Designing a minibinder against a Streptomyces NUDIX hydrolase

A tryptophan on a helix of the target, a NUDIX hydrolase from Streptomyces, was the landmark of this site. Two valines lay nearby, with charged and polar side chains around them. Every structure we will look at was computed, and every effect on binding came from a calculation rather than an experiment.

The target sequence was: MWDGGSRTVLNGIGVHLHLEDAEGRVLLGLRHPDSKYAGDTWHYLAGRCEQESALTCLVREAWEEAGLVLDPADVELAHVVHVVDAPGRLPLMQLVFRARRWQGTPEIREPDKCLTWQWWPRHELPDRIVSYTRTAITAISEGRAYSQLGW

The starting binder, 93 residues long, was: MSEERLERALKNPLLREKHEKMQRVLEAVPEEERERYARHFEAMMQHHFDQYQRALREGREELAAKYRRRIRRFIADLDRLEEKLKAERAARQ

This is the structural model for those sequences.
């Protein structure tokens, strides 16, 4: 019987892309209304890790969702949000990576999941935004490395 | 990727097609951006190659089909990117 890990809880890994344009605006996508989680709500370009590193996941999701080309060398970890979405759910480590450079203009490649991409002034974020996305944007502007939500 | 690992991968027709199209895209990219695109492709190659080849070795047909579909989509996206890059180059001349 495996008992050494009965108190240890697995965490899922989510990756999120924080891009700022020349005006300091942040790229957000509008989730399709039919999404089971946070439909009709603005969020980062994001994905969950498969059998891959977090950086590979980020590069893959940026391409698959928006057609963006990322060089891993231009990417750095900017913030982590440790999240529990609901009582009894396994926690998530939401890794937020900042890219100082990218190639391409955001495309809507998964229209059944994302309706549009928009650049938002960081001081005029939409009211309907995923809570840990808002938390991360604020924390990055303040130079903080870590946040918690839902604990 | 080592030369030996690349040679092995290129024996698979789908992976050969993917590799050849990535090379065509790199030729279309402005020289000053070529290394950044190459590193992007290398990161994506690692996931697709490793997982697809593993699924084939282990006889996991459903999983292999999943990765085959993702690789084919990637190839189609590369075709569109190549056309975009060539059009941008032509417009500057």
């Amino acid at each position: 019987m495996w008992d050494g890990g009965s108190r240890t809880v697995l965490n899922g890994i989510g990756v999120h892309l924080h891009l700022e344009d020349a005006e300091g605006r942040v790229l957000l996508g509008l989730r399709h209304p039919d999404s089971k989680y946070a439909g009709d709500t603005w969020h980062y370009l994001a994905g969950r890790c498969e059998q891959e590193s977090a950086l590979t996941c980020l590069v893959r999701e940026a391409w698959e969702e928006a057609g963006l080309v990322l060089d891993p060398a231009d990417v750095e970890l900017a913030h982590v949000v440790h999240v529990v979405d609901a009582p009894g759910r396994l926690p998530l480590m939401q890794l937020v990576f900042r890219a100082r450079r990218w190639q391409g203009t955001p495309e809507i490649r998964e229209p059944d999941k994302c309706l549009t991409w928009q650049w938002w002034p960081r001081h005029e974020l939409p009211d309907r935004i995923v809570s840990y996305t808002r938390t991360a944007i604020t924390a990055i502007s303040e130079g903080r490395a870590y946040s918690q939500l839902g604990w | 990727m080592s030369e030996e690992r690349l040679e092995r991968a290129l024996k698979n027709p789908l992976l050969r097609e993917k590799h050849e199209k990535m090379q065509r895209v790199l030729e279309a990219v402005p020289e000053e951006e070529r290394e950044r695109y190459a590193r992007h492709f290398e990161a994506m190659m690692q996931h697709h190659f490793d997982q697809y080849q593993r699924a084939l070795r282990e006889g996991r047909e459903e999983l292999a089909a999943k990765y085959r579909r993702r690789i084919r989509r990637f190839i189609a996206d590369l075709d569109r990117l190549e056309e975009k890059l060539k059009a941008e180059r032509a417009a500057r001349q």

The binder met the target with its third and fourth helices, and Met44, Phe74, Asp77 and Leu81 gathered around that tryptophan, the target's Trp63. Each variant made two changes to the binder and was compared with the incumbent, the best design up to that point.

Variant 1. We begin on helix 3, with Glu33 to Lys and Ala43 to Gly. Glu33 had hydrogen-bonded to the target's Gln103, while Ala43 grazed its Thr56, Val59 and Pro72. What the pair did, basically, was reduce predicted binding. Lys33 kept the hydrogen bond, but Gly43 brushed only Thr56, and the binder's His47 lost its bond to the target's Glu52. Glycine may have loosened the helix and left a gap.

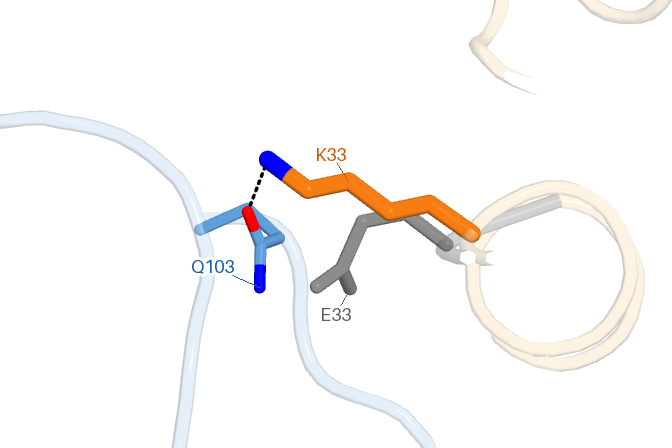
Glu33 to Lys beside the target's Gln103, with the old side chain gray, the new one orange and target residues blue. The close-ups each come from a single predicted structure, whose polar contacts are dashed; some don't hold up in repeat predictions, and the text doesn't count them.

Variant 2. Next came Tyr37 to Asn and Met44 to His. The tyrosine had rested on the target's Val69 and Gln103, the methionine on its Val59, Arg60 and Trp63. Modeled together, these appeared to impair binding severely. Asn37 hydrogen-bonded to Gln103, but neither new residue reached the valine its predecessor had covered. Polar replacements probably gave up useful hydrophobic contact.

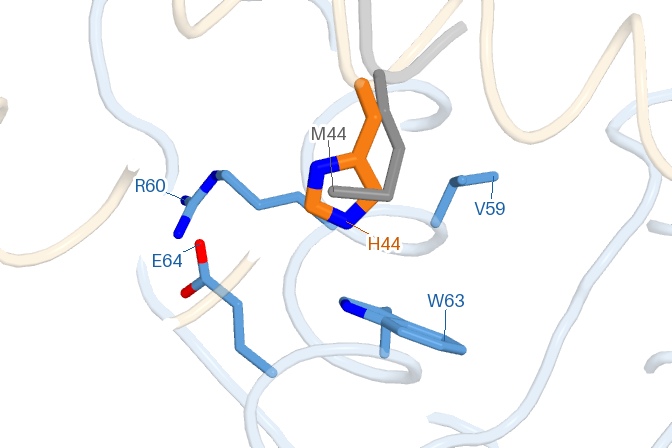
Met44 to His, with the target's Val59, Arg60, Trp63 and Glu64.

Variant 3. Here we had Arg36 to Trp and Gln51 to His. Arg36 had lain against the target's Asp71 and Arg101, and the binder's Gln51 had only skimmed the target's own Gln51. For this pair, predicted binding was much lower. The complex could not be modeled reliably, so no contacts explained the loss.

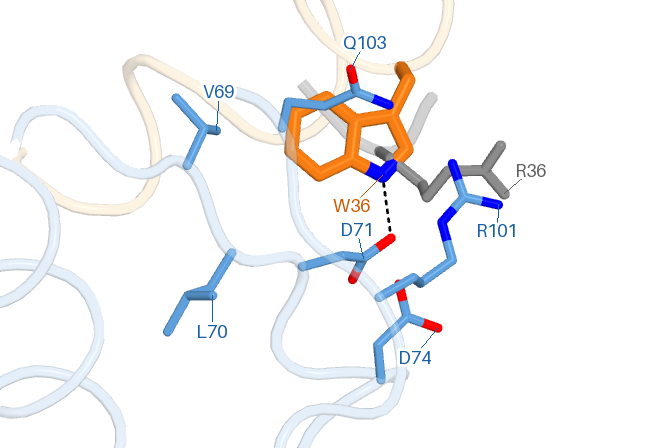
Arg36 to Trp, with target residues including Asp71, Arg101 and Gln103.

Variant 4. The changes were Gln46 to Glu and Arg80 to Leu. Gln46 had made no lasting contact, while Arg80, on helix 4, sat near the like charge of the target's Arg109. Next to the incumbent, this variant was predicted to bind about equally well. Neither new residue engaged the target, although the binder's Lys84 gained a salt bridge to the target's Glu107. Any repulsion between the arginines was apparently minor.

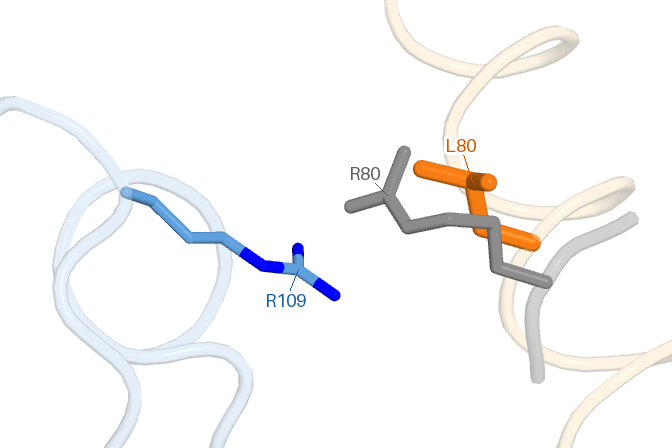
Arg80 to Leu, near the target's Arg109.

Variant 5. Now consider Glu33 to Leu and Arg39 to Trp. Glu33 had its hydrogen bond to the target's Gln103, and Arg39 a salt bridge to its Asp71. With these changes, the binder was expected to bind far less tightly. Leu33 merely leaned on Gln103, Trp39 settled on the target's Pro72, and the binder's His40 lost its bond to the backbone of the target's Leu70. Greasy side chains may have been a poor match for this polar rim.

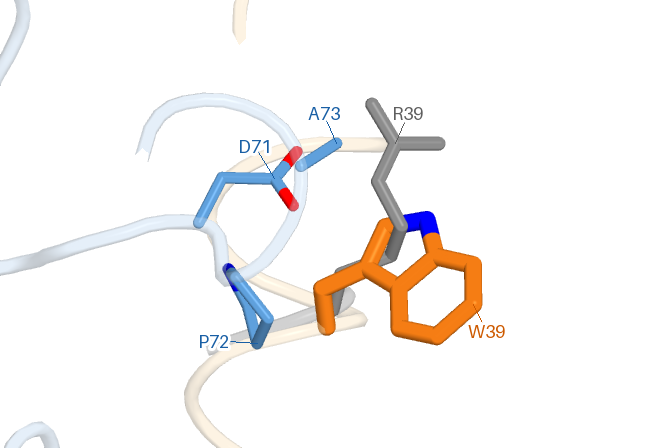
Arg39 to Trp, with the target's Asp71, Pro72 and Ala73.

Variant 6. This one combined Arg54 to Lys with Arg80 to Gln. Arg54 had just brushed the target's Gln51, and Arg80 was the neighbor of its Arg109. What these changes did, basically, was leave predicted binding about as it was. Neither replacement held a contact, suggesting that both arginines had contributed little.

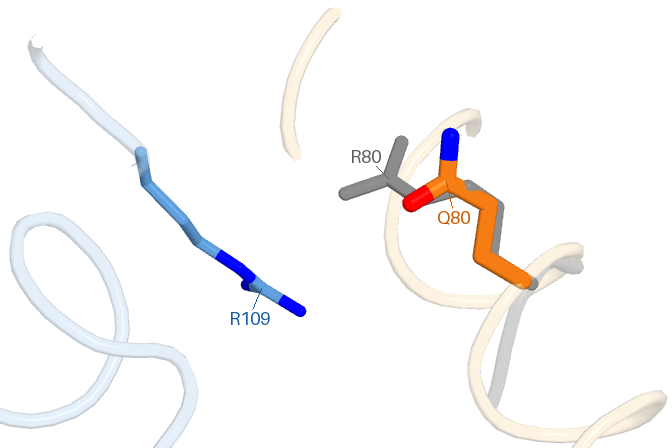
Arg80 to Gln, near the target's Arg109.

Variant 7. Then came Tyr37 to Leu and His47 to Trp. Tyr37 had covered the target's Val69 and Gln103, while His47 touched its Thr56 and hydrogen-bonded to its Glu52. In the model, this combination appeared to impair binding greatly. Trp47 kept those contacts and added the target's Arg60, but Leu37 reached only Val69, and the binder's Met44 left Trp63. Either the missing tyrosine ring or crowding by the tryptophan could have been responsible.

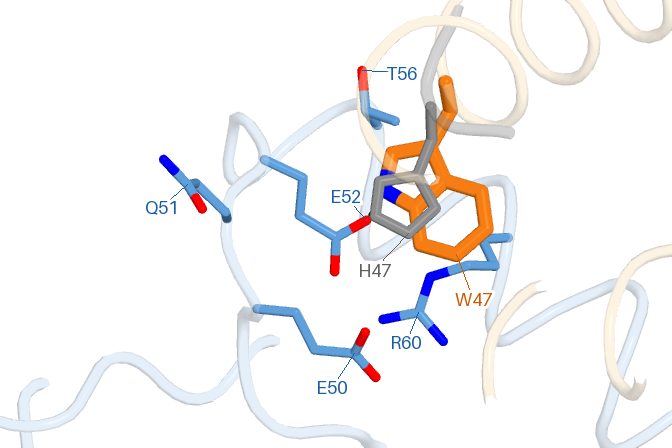
His47 to Trp, with target residues including Glu52, Thr56 and Arg60.

Variant 8. We turn to Arg39 to Asn and Arg73 to Glu. Arg39 had paired with the target's Asp71, and Arg73 had hydrogen-bonded to the backbone of its Arg109. For these changes, computed binding was roughly steady. Asn39 hydrogen-bonded to Asp71, while Glu73 fell out of contact. A neutral donor seemed able to stand in for the salt bridge, though shifting contacts elsewhere may have balanced gains against losses.

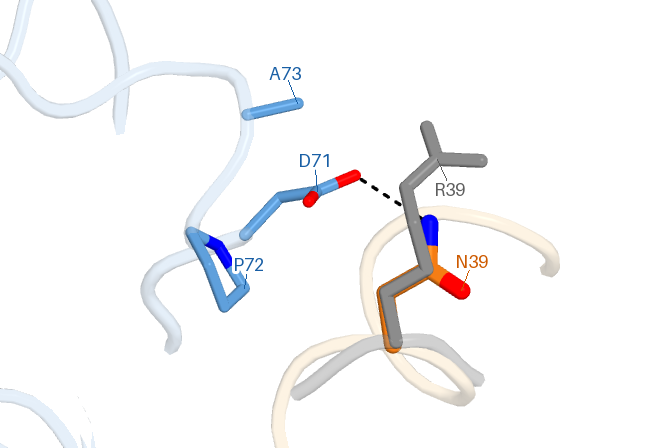
Arg39 to Asn, with the target's Asp71, Pro72 and Ala73.

Variant 9. Here the changes were Tyr37 to His and Asp77 to Leu. Tyr37 had lain over the target's Val69 and Gln103, and Asp77 had touched its Trp63 and formed a salt bridge with its Arg109. Next to the incumbent, this variant was predicted to bind far worse. No trustworthy arrangement of the complex emerged, so the cause stayed open, but Tyr37 had again been replaced in a large loss.

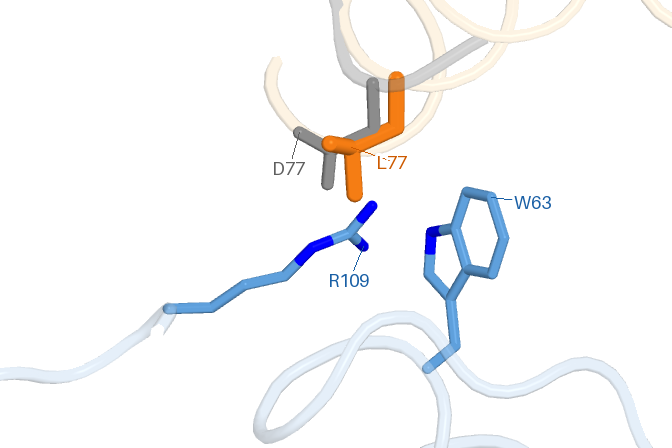
Asp77 to Leu, with the target's Trp63 and Arg109.

Variant 10. Next were Val25 to Ile and His40 to Phe. Val25, on helix 2, had no regular contact with the target. His40 had sat against the target's Val59, Trp63 and Val69, hydrogen-bonding to the backbone of its Leu70. With this pair, the binder was expected to bind far more tightly, and it became the incumbent. Phe40 gave up the hydrogen bond but kept that hydrophobic patch, which plausibly suited a nonpolar ring better. Ile25 made no contact, so Phe40 was the likelier cause, although neither was tested alone.

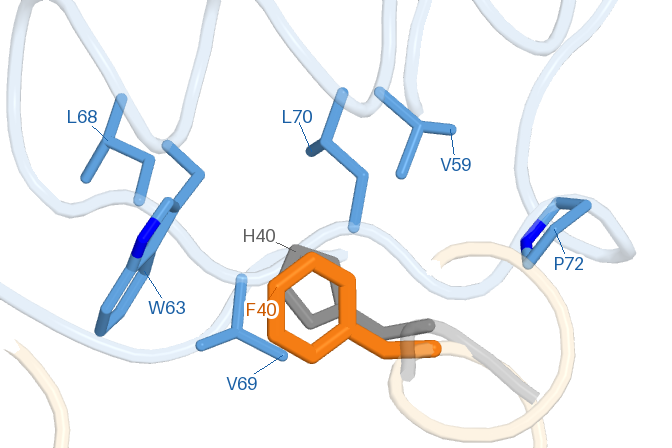
His40 to Phe, with target residues including Val59, Trp63, Val69 and Leu70.

Variant 11. On that background came Ala43 to Val and His47 to Asn. Ala43 had now only grazed the target's Pro72, while His47 lay against its Glu52, Thr56 and Arg60. What the pair did, basically, was boost predicted binding, and both changes were carried forward. Val43 fitted against the target's Thr56, Val59 and Pro72, and Asn47 hydrogen-bonded to Glu52. Filling a small hollow and restoring a polar bond may each have helped.

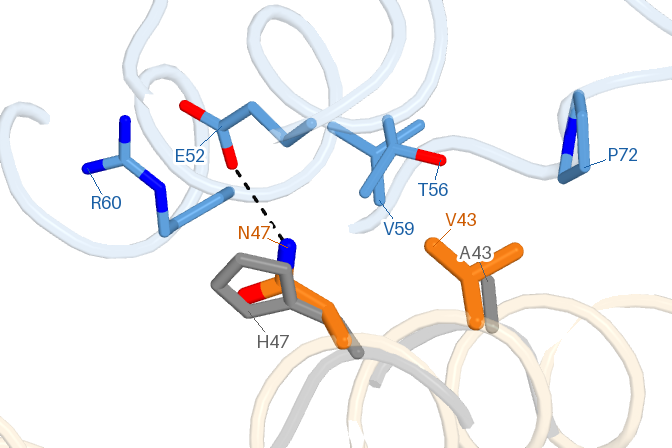
His47 to Asn and Ala43 to Val, with the target's Glu52, Thr56, Val59, Arg60 and Pro72.

Variant 12. Now take Arg39 to Phe and Arg70 to Glu. Arg39 had rested on the target's Asp71, and the binder's Arg70 had formed salt bridges with the target's Glu50 and Glu64. When modeled, these changes appeared to impair binding sharply. Phe39 still touched Asp71, but Glu70 lost the bridges and placed a negative charge beside Glu64. That charge reversal was the most natural explanation.

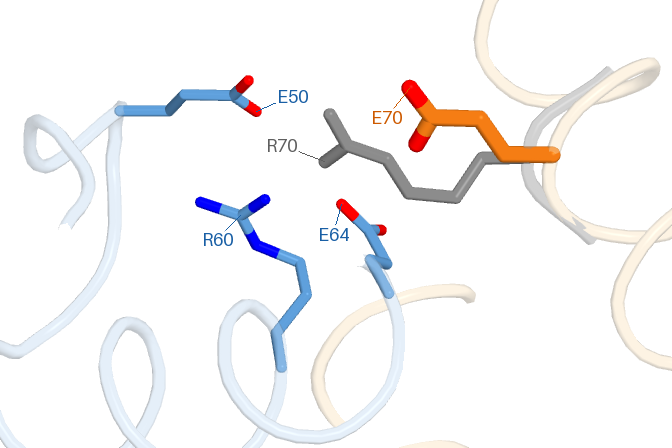
Arg70 to Glu, with the target's Glu50, Arg60 and Glu64.

Variant 13. Two familiar changes came together, Gln51 to His and Arg80 to Leu. In the incumbent, the binder's Gln51 had hydrogen-bonded to the target's Glu50, and Arg80 still sat near its Arg109. For this combination, predicted binding was much lower. His51 bonded instead to the backbone of the target's Gln51, and Leu80 held no contact. Leu80 had been tolerated in variant 4, whereas His51 had also featured in the loss in variant 3, so suspicion fell on the histidine.

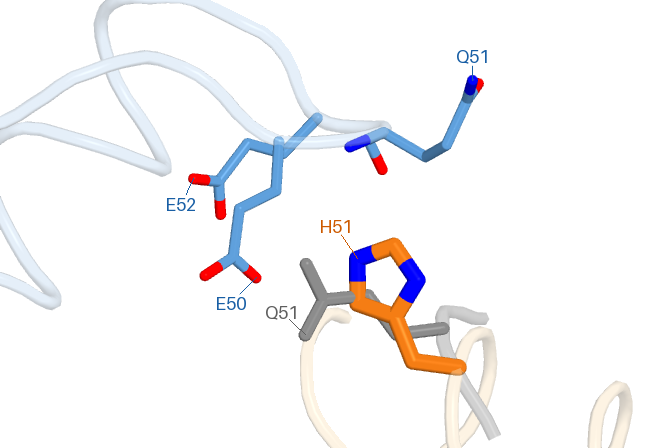
The binder's Gln51 to His, with the target's Glu50, Gln51 and Glu52.

Variant 14. These changes were Asn47 to Gln and Phe74 to Trp. Asn47 had hydrogen-bonded to the target's Glu52, and Phe74 had leaned on its Trp63. Next to the incumbent, the variant was predicted to bind worse. Trp74 stayed on Trp63 and added a hydrogen bond to the target's Glu64, while Gln47 touched Thr56 but lost Glu52. Perhaps the longer amide was misplaced, or the larger ring fitted less comfortably.

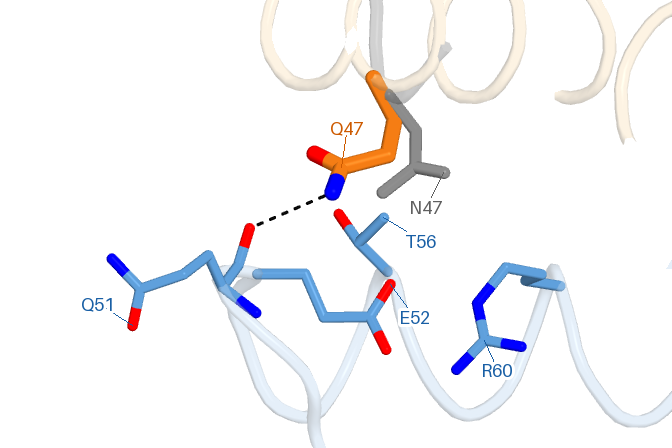
Asn47 to Gln, with the target's Gln51, Glu52, Thr56 and Arg60.

Variant 15. Along helix 4 came Leu78 to Tyr and Leu81 to Met. Leu78 had skimmed the target's Trp63, and Leu81 had pressed against it. With these changes, the binder was expected to bind less tightly. Met81 kept its contact, while Tyr78 made none. The contacts did not clearly explain the decline.

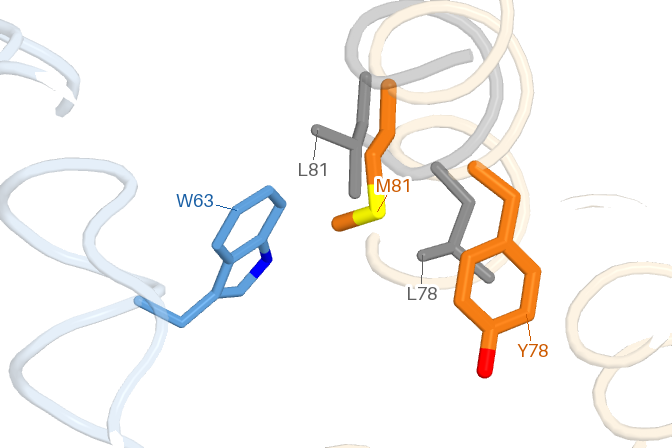
Leu81 to Met and Leu78 to Tyr, near the target's Trp63.

Variant 16. Here we had Lys66 to Gln and Arg70 to Leu. Both original residues had formed salt bridges with the target's Glu50, and Arg70 also with its Glu64. What this did, basically, was cut predicted binding steeply. The binder adopted a different pose, with Gln66 on the target's Gln51 and its own Leu70 scarcely in contact. As in variant 12, positive charge here seemed to have been an anchor.

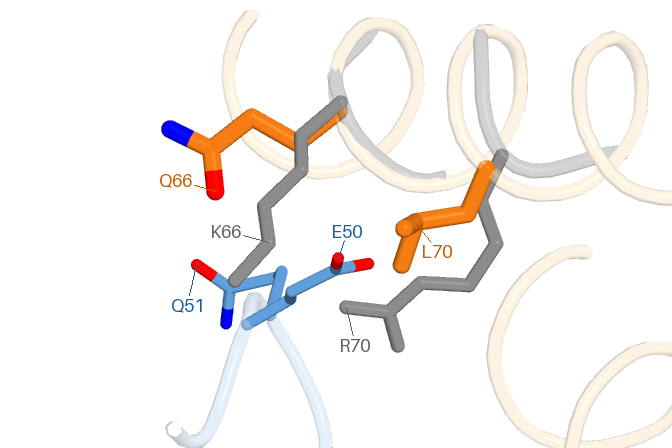
Arg70 to Leu and Lys66 to Gln near the target's Glu50 and Gln51, with the old binder laid onto the new pose.

Variant 17. This variant carried Arg80 to Glu and Leu81 to Val. Arg80 had been close to the target's Arg109, and Leu81 against its Trp63. Modeled together, they appeared to leave binding largely unaffected. Val81 still reached Trp63, while Glu80 only brushed Arg109 and formed no salt bridge, which may explain why the opposite charge brought no gain.

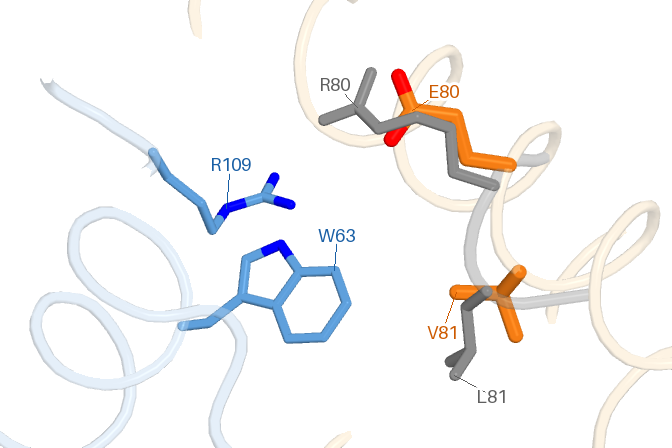
Leu81 to Val and Arg80 to Glu, with the target's Trp63 and Arg109.

The best design overall was therefore variant 11, carrying Val25 to Ile, His40 to Phe, Ala43 to Val and His47 to Asn. Its interface was modeled with confidence, and it was predicted to bind far better than the start.

Its sequence was: MSEERLERALKNPLLREKHEKMQRILEAVPEEERERYARFFEVMMQNHFDQYQRALREGREELAAKYRRRIRRFIADLDRLEEKLKAERAARQ

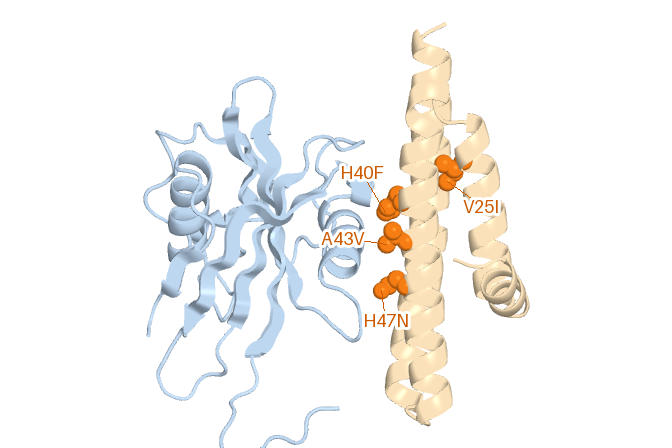
The final complex, with the target pale blue, the binder pale orange and side chains that differ from the start as orange spheres.

So what did this target want? Remembering that changes always came in pairs, the predictions favored a hydrophobic center: Phe40 on the target's Val59, Trp63 and Val69, with Val43 against its Thr56, Val59 and Pro72. The binder's Phe74 and an aliphatic residue at 81 flanked Trp63, and every variant that replaced Tyr37 fared much worse.

Around that center, the predictions favored matched polar partners. The binder's Arg70 and Lys66 supplied positive charge to the target's acidic patch at Glu50 and Glu64, its Asn47 and Gln51 bonded to the target's Glu52 and Glu50, and its Asp77 paired with the target's Arg109. Binder position 80 was permissive, and 39 accepted a small polar amide. The things to avoid, by these predictions, were bulky aromatics at binder positions 36, 39 and 47, glycine at 43, histidine at 44 or 51, and above all losing the positive charge at 70.